# Design review: a minibinder for a PhiE125 gp8 family phage protein

Target, a PhiE125 gp8 family phage protein from Burkholderiaceae: MRIVIQPPAEEAISLATAKTHLRIEDGELDSGGEALLLAAIEAVRQMAEHELIRPLLPQTCMVRADSLTAQLRLWNDVTSVTKVEYRDGNGEEQQFPLDRCSIRDAGTLVLRGDLPKDATGVRVTFACGAWAEPAAVPRSVVQWMLLQLGTLSQVRQSVTYGQTFAVPGPFVGRLLDPFRLVEI

Starting minibinder, 66 residues: SDPHTVYIFYYDKGRLILFPDNTLIIEEYESGKIQEFQLSDDTARRLREYKRNSDDPNIVPIEIDR

The predicted pose of the binder on its target:
């Protein structure tokens, strides 16, 4: 099971872009409306990450394992490992040396040298992200998120702009297909 | 944040429920669809502060017992 320790510092959809897409004029939202829109932006990123089975932007995650093995699958688009923690046979907290760690195939932790056989409570903290910054996120992925944002925006207010466009579901799904990974 | 306060944001087709651990639940009434997300600390704080500074009747803080 993977836990997000620190979410992305920036979102692929800026507040300004969201307002333009939803035809929200400057000054139209109070602070609460802006907070709700920010929440929707974060939600659609997580929807995209769930669909693609990958982190869109730089973030920090942690996974648990029952033991230290020579190879441990972390996730996708892993850029570095920052900590490998475990409890030894005496129940004491330990860290596995990072200079004996490497990443294979952008997702597999490889541990070198002798491994403690009785290690338990293994926790691996790592950095990951498919794209280094918001501008690098593919336009089709951003478009997919904007379509979801439009659907989700019906949540914030009863005010309608009268010009919602329904895009067929099969077409919308195809926007993600080139970037979709297989769940492991 | 207040560990015992859940914020509920009502709209015409459903509600958003913000929990103390920054979990956001979006529930649609008609479909019964429920989606779960995790908000950043900053966004969750902004939502909570908005209710504390607003008389908006569509946002209801509810205290829960542990």
């Amino acid at each position: 099971m993977r836990i997000v320790i620190q979410p992305p510092a920036e979102e692929a959809i800026s507040l300004a872009t969201a307002k333009t897409h939803l035809r929200i004029e400057d000054g139209e939202l109070d602070s609460g409306g802006e907070a709700l829109l920010l929440a929707a932006i974060e939600a659609v990123r997580q929807m995209a990450e769930h669909e693609l089975i990958r982190p869109l932007l730089p973030q920090t995650c942690m996974v648990r394992a029952d033991s230290l093995t020579a190879q441990l699958r972390l996730w996708n688009d892993v850029t570095s490992v920052t900590k490998v923690e475990y409890r030894d046979g005496n129940g004491e907290e330990q860290q596995f040396p990072l200079d004996r760690c490497s990443i294979r195939d952008a997702g597999t932790l490889v541990l070198r040298g002798d491994l403690p056989k009785d290690a338990t409570g293994v926790r691996v903290t790592f950095a990951c992200g498919a794209w280094a910054e918001p501008a690098a996120v593919p336009r089709s992925v951003v478009q997919w998120m904007l379509l979801q944002l439009g659907t989700l925006s019906q949540v914030r207010q009863s005010v309608t702009y009268g010009q919602t466009f329904a895009v067929p579901g099969p077409f919308v799904g195809r926007l993600l297909d080139p970037f979709r990974l297989v769940e492991i | 944040s207040d560990p015992h306060t859940v914020y509920i944001f009502y709209y015409d087709k459903g509600r958003l429920i913000l929990f103390p651990d920054n979990t956001l639940i979006i529930e649609e009434y008609e479909s019964g669809k429920i989606q779960e997300f995790q908000l950043s600390d900053d966004t969750a704080r902004r939502l909570r502060e908005y209710k504390r500074n607003s008389d908006d009747p569509n946002i209801v803080p509810i205290e829960i017992d542990r």

The site is mostly helical. Binder helix 1 lies along target G32 to E42, where binder S40 and T43 hydrogen-bond to E42. Binder strand 4 covers target A43, Q46 and M47, while strands 1 to 3 reach a hydrophobic patch at target L152 and V155. All structures and outcomes here are computed, and none has been tested experimentally.

## Helix 1 and the binder sheet

Step 1, F37->M + Q38->K + R46->D + Y50->R, is expected to hurt badly. In the starting design, binder F37 rests on target A43, Q46 and M47, and binder Q38 makes a backbone hydrogen bond to Q46. Binder R46 and Y50 meet target L38 and G32, respectively. The variant has no reliable placement. Losing two aromatic faces may be responsible, but the four mutations cannot be separated.

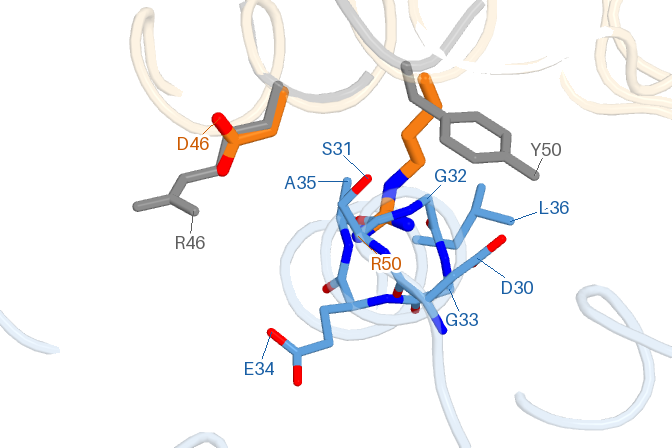
Y50->R and R46->D are overlaid on the earlier pose near target G32, A35 and L36, with old side chains gray, new ones orange and target residues blue. Only one of the repeated predictions is pictured each time, with dashes for its possible hydrogen bonds; the text follows the consensus of the predictions, so the two can differ.

Step 2, H4->N + Y7->R + Y11->L + D12->E, leaves predicted binding about the same. Binder positions 4 and 7 have no lasting target contact in either design. In a shifted pose, binder L11 keeps the tyrosine's contact with target V155 and adds V159. Binder E12 hydrogen-bonds to target S158, which D12 only brushed, and reaches G162. The added contacts bring no net benefit, so the starting design remains the parent sequence.

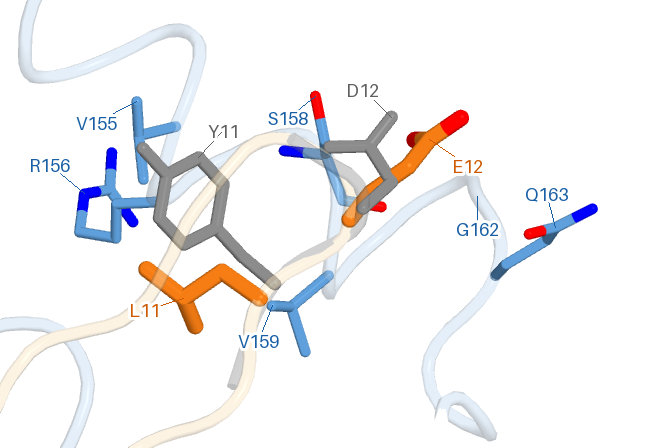
Y11->L and D12->E appear near target V155, S158, V159 and G162, with the old binder overlaid on the new pose.

With K51->F in step 3, predicted binding is much stronger, and the mutation enters the parent sequence. The lysine in binder helix 1 has no stable partner on the target, and the phenylalanine only grazes target L36. The pose shifts, however, bringing binder F9 against target V155. A nonpolar ring plausibly suits a leucine neighbor better than a charge does, but so light a contact hardly explains the gain; the repositioning may contribute.

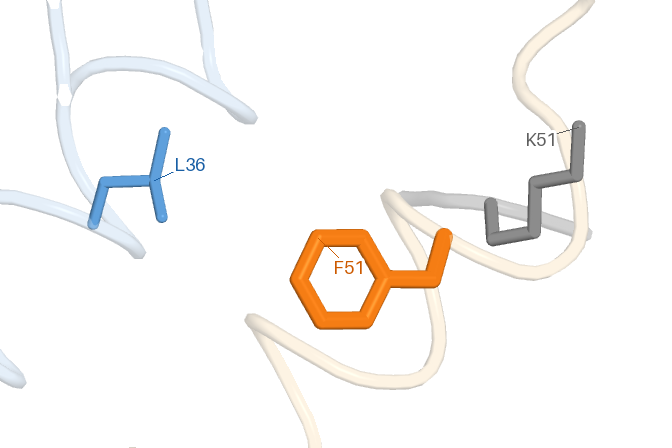
K51->F is shown beside target L36.

Step 4, T43->Y, underperforms severely in silico. Binder T43 fits against target L38, A39 and E42 and hydrogen-bonds to E42, whereas the tyrosine variant cannot be placed with confidence. Both residues carry a hydroxyl, but the ring probably needs more room than these closely packed helices allow.

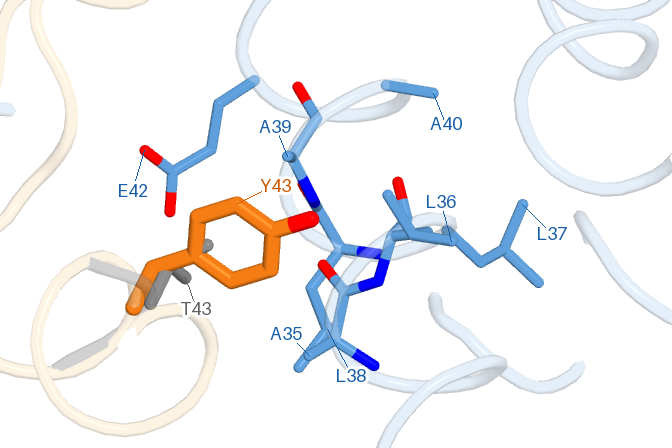
T43->Y is overlaid on the earlier pose beside target L38, A39 and E42.

Step 5 combines Y11->R + D12->N + F37->L + R46->E, and predicted binding is far weaker. In the parent sequence, binder Y11 lies on target Q154 and V155, and binder D12 on target V159. Binder F37 covers the patch around target A43, while binder R46 skims target A35 and L38. No dependable pose remains. Placing a charge against valine and removing the ring at position 37 are both plausible causes.

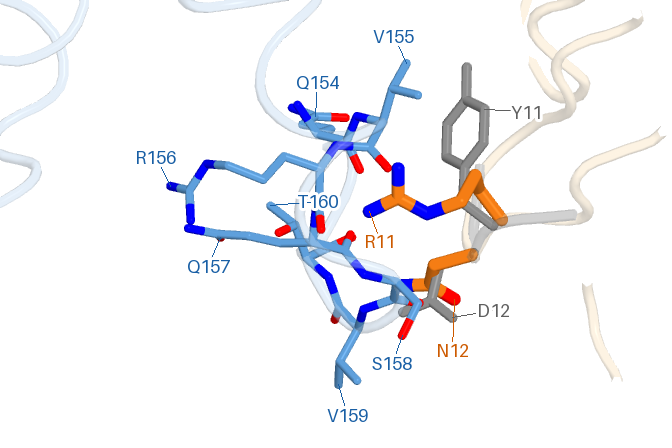
Y11->R and D12->N are overlaid on the earlier pose near target Q154, V155 and V159.

Y11->L alone, in step 6, is expected to help and is carried forward. Binder position 11 exchanges target Q154 for R156 while staying on V155. The pose shifts, and binder F9 leaves V155. Leucine may fit the valine and the arginine's nonpolar stem more neatly than tyrosine does. The same mutation is part of the neutral step 2, so its companions or the different parent sequence apparently matter.

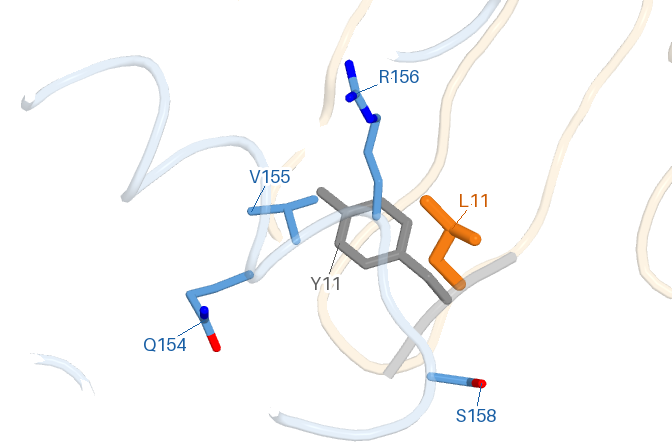
Y11->L is shown with target Q154, V155, R156 and S158.

## Strand 4 and its surroundings

Step 7, L39->I, makes little difference in silico and is not kept. Binder L39, in the loop after strand 4, sits against target A39; isoleucine only brushes A39 and E42. Binder T43 also loses its packing against target E42, as does binder Y50 against target L36. A similarly sized aliphatic residue seems tolerable despite the looser contacts.

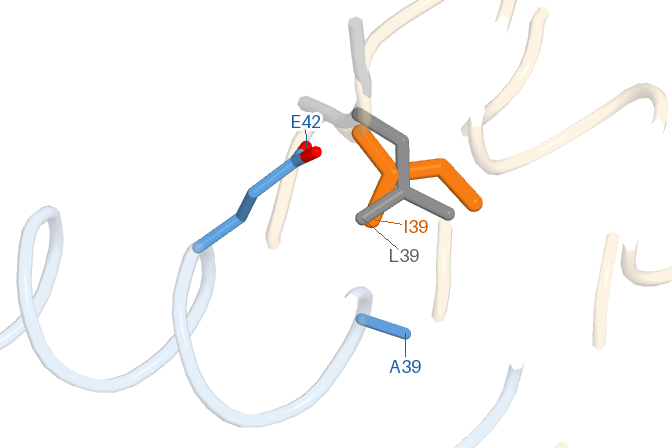
L39->I is shown beside target A39 and E42.

Step 8, T5->I + F9->M + K13->G + Q38->L, outperforms the parent sequence in silico and replaces it. Binder position 5 makes no persistent target contact, and M9 lies on target L36 as F9 did. Binder G13 trades the lysine's packing against target V155 for a hydrogen bond between the two backbones. Binder L38 retains the backbone bond to target Q46 and adds a hydrophobic contact with target V4. Either new interaction could contribute, but neither is isolated here.

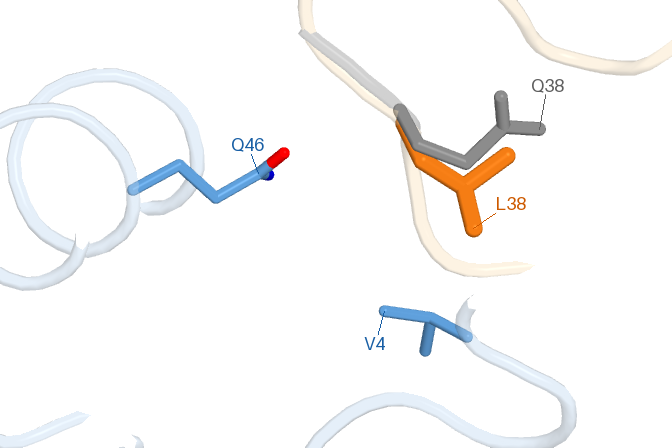
Q38->L is shown with target V4 and Q46.

Step 9, L39->F, sharply weakens predicted binding. The ring keeps the contact with target A39 and adds E42, but the pose moves. Binder R46 settles onto target A35 and L38, and binder L47 onto target A39. Meanwhile, binder M9 leaves target L36, binder I26 leaves target L152, and binder G13 loses its bond to target V155. The bulkier residue appears to tip the binder toward its helix at the expense of its sheet.

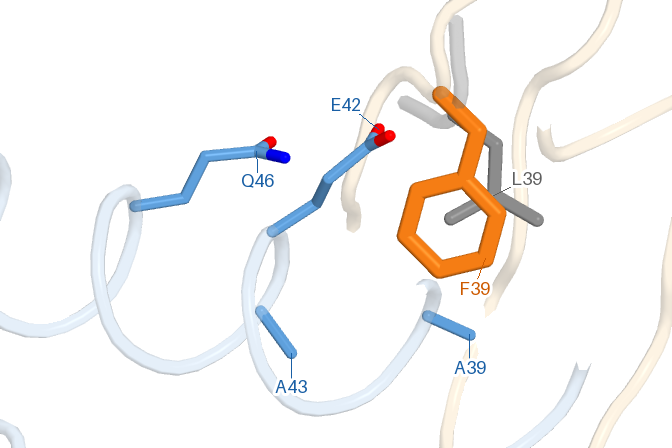
L39->F is shown among target A39, E42, A43 and Q46.

In step 10, Q35->I + F37->W + L38->V + R46->K is expected to hurt greatly. Binder W37 hydrogen-bonds to the backbone of target A39 and spreads over A39, E42, A43 and Q46, giving up M47. Binder V38 keeps the backbone bond to target Q46 but no longer reaches V4. Binder positions 35 and 46 remain marginal. As the pose shifts, binder M9, L11 and G13 lose their links to target L36, R156 and V155, respectively. As in step 9, a larger ring may displace the sheet, though the other mutations could share the blame.

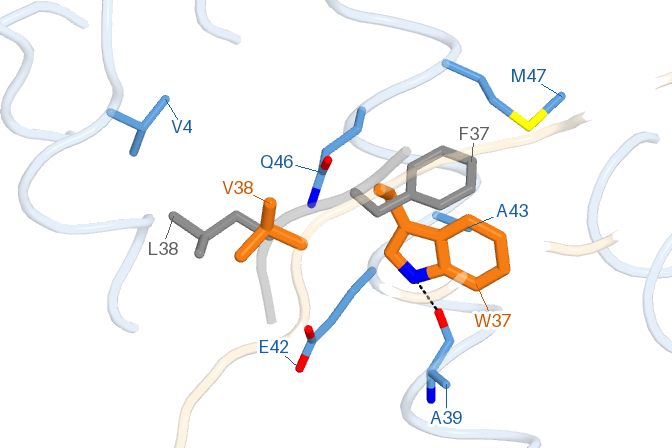
F37->W and L38->V are shown with target V4, A39, E42, A43, Q46 and M47.

Step 11, I8->T + K33->E + Q35->M + E63->R, roughly ties with the parent sequence in silico and is set aside. Binder positions 8, 33 and 63 lack steady target contacts before and after, which may explain why even charge reversals are tolerated. Binder M35 rests more fully on target M47 than Q35 does, without evident benefit.

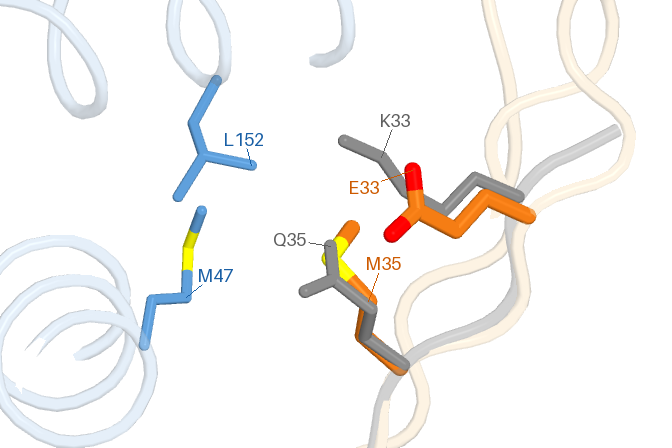
Q35->M and K33->E are shown with target M47 and L152.

## The helical face and the loop after strand 1

Step 12, L11->K + F37->Y + T43->S + L47->A, gives far weaker predicted binding. All four parent residues make packing contacts: binder L11 with target V155 and R156, F37 around target A43, T43 around target A39, and L47 with target A35 and L36. The variant finds no convincing pose. Each mutation adds polarity or removes nonpolar surface, so the combined loss of hydrophobic packing is a likely cause.

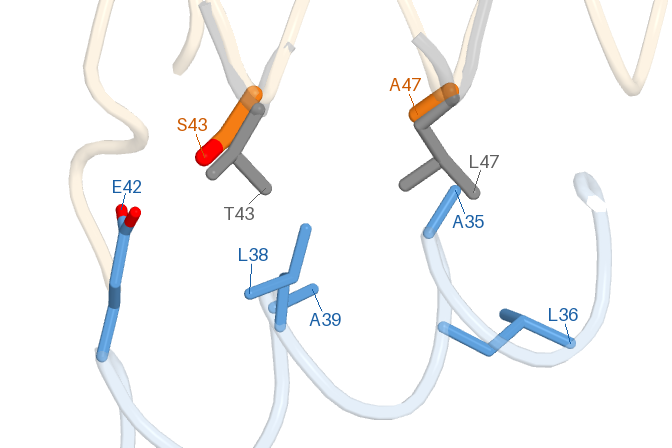
T43->S and L47->A are overlaid on the earlier pose near target A35, L36, A39 and E42.

G13->Y + Q35->M + L39->T + L47->R, step 13, underperforms by a wide margin in silico. The parent sequence has binder G13 bonded to target V155, L39 on target A39, and L47 on target A35 and L36; the variant's placement is too uncertain to assign contacts. Arginine seems ill suited to that last, nonpolar pair, although it is not tested alone. Q35->M, tolerated beside target M47 in step 11, is a less likely cause.

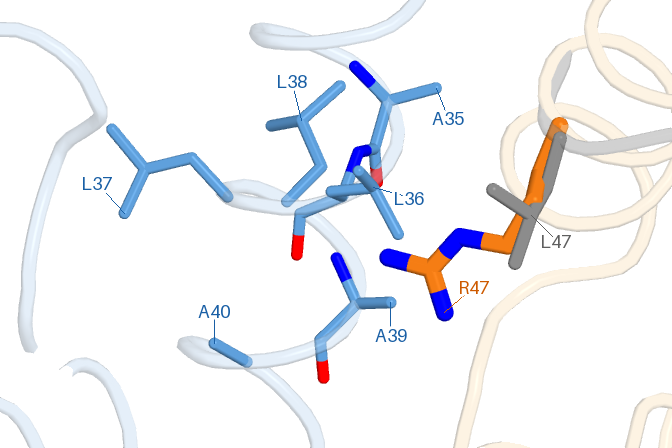
L47->R is overlaid on the earlier pose near target A35, L36 and A39.

Step 14, G13->R, is expected neither to help nor to hurt, and glycine stays. Binder R13 leans against target V155 in place of the backbone hydrogen bond. That bond therefore looks replaceable, and glycine is apparently not required in this loop.

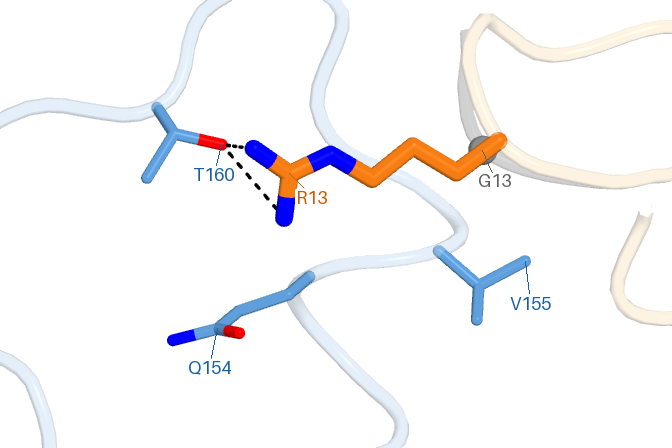
G13->R is shown near target Q154, V155 and T160.

With D12->E + E28->D + L38->Q + Y50->A in step 15, predicted binding is weaker, and the parent sequence stands. Binder E12 loses the aspartate's hydrogen bond to target S158 and merely skims V159, while binder D28 stays on target V155. Binder Q38 keeps its backbone bond to target Q46 but loses V4. Binder A50 only grazes target G32, where tyrosine covered G32 and L36. Any of these losses could account for the decline.

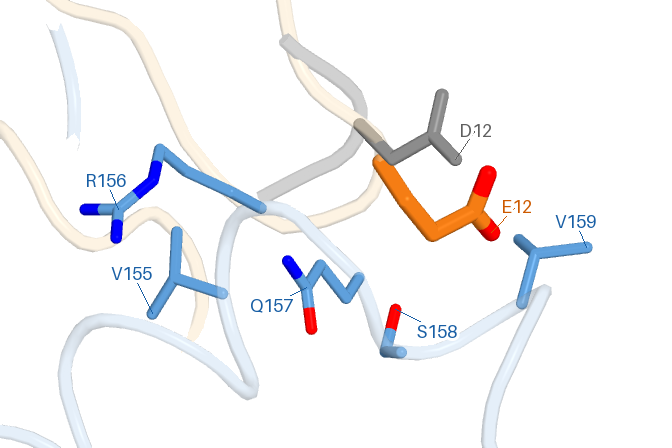
D12->E is shown beside target V155, S158 and V159.

## The whole interface

The best design carries T5->I + F9->M + Y11->L + K13->G + Q38->L + K51->F, from steps 3, 6 and 8. Its interface is confidently modelled, and its predicted binding is much stronger than that of the starting design.

Final sequence: SDPHIVYIMYLDGGRLILFPDNTLIIEEYESGKIQEFLLSDDTARRLREYFRNSDDPNIVPIEIDR

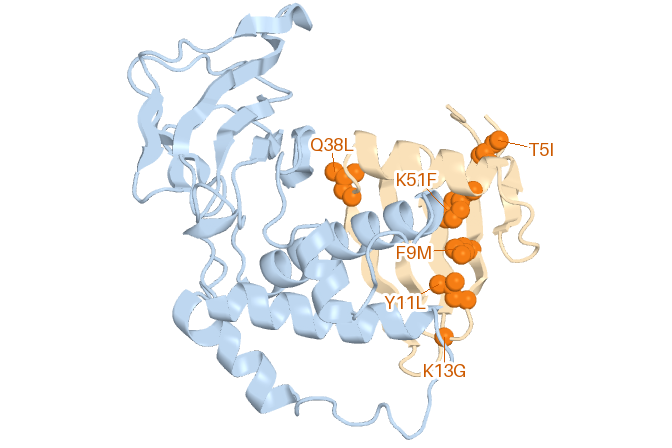
The final complex shows the target in pale blue and the binder in pale orange, with side chains that differ from the start as orange spheres.

The predictions favor a binder that covers the target helix from G32 to M47 while also reaching target L152 and V155. Along that helix, they favor a medium aliphatic residue at binder position 39 and a compact one at 43, with S40 and T43 hydrogen-bonding to target E42. Phenylalanine at binder position 51, near target L36, gives the largest predicted gain. Binder F37, L38, L47 and Y50 supply nonpolar or aromatic packing, though their support comes only from combined mutations. Against target V155 and R156, leucine is preferred at binder position 11, while position 13 accepts glycine or arginine.

The predictions argue against large rings at binder positions 39 and 43 and, more tentatively, against charged or much smaller side chains at the hydrophobic contacts. They also disfavor local contacts gained by pulling the binder sheet away from the target.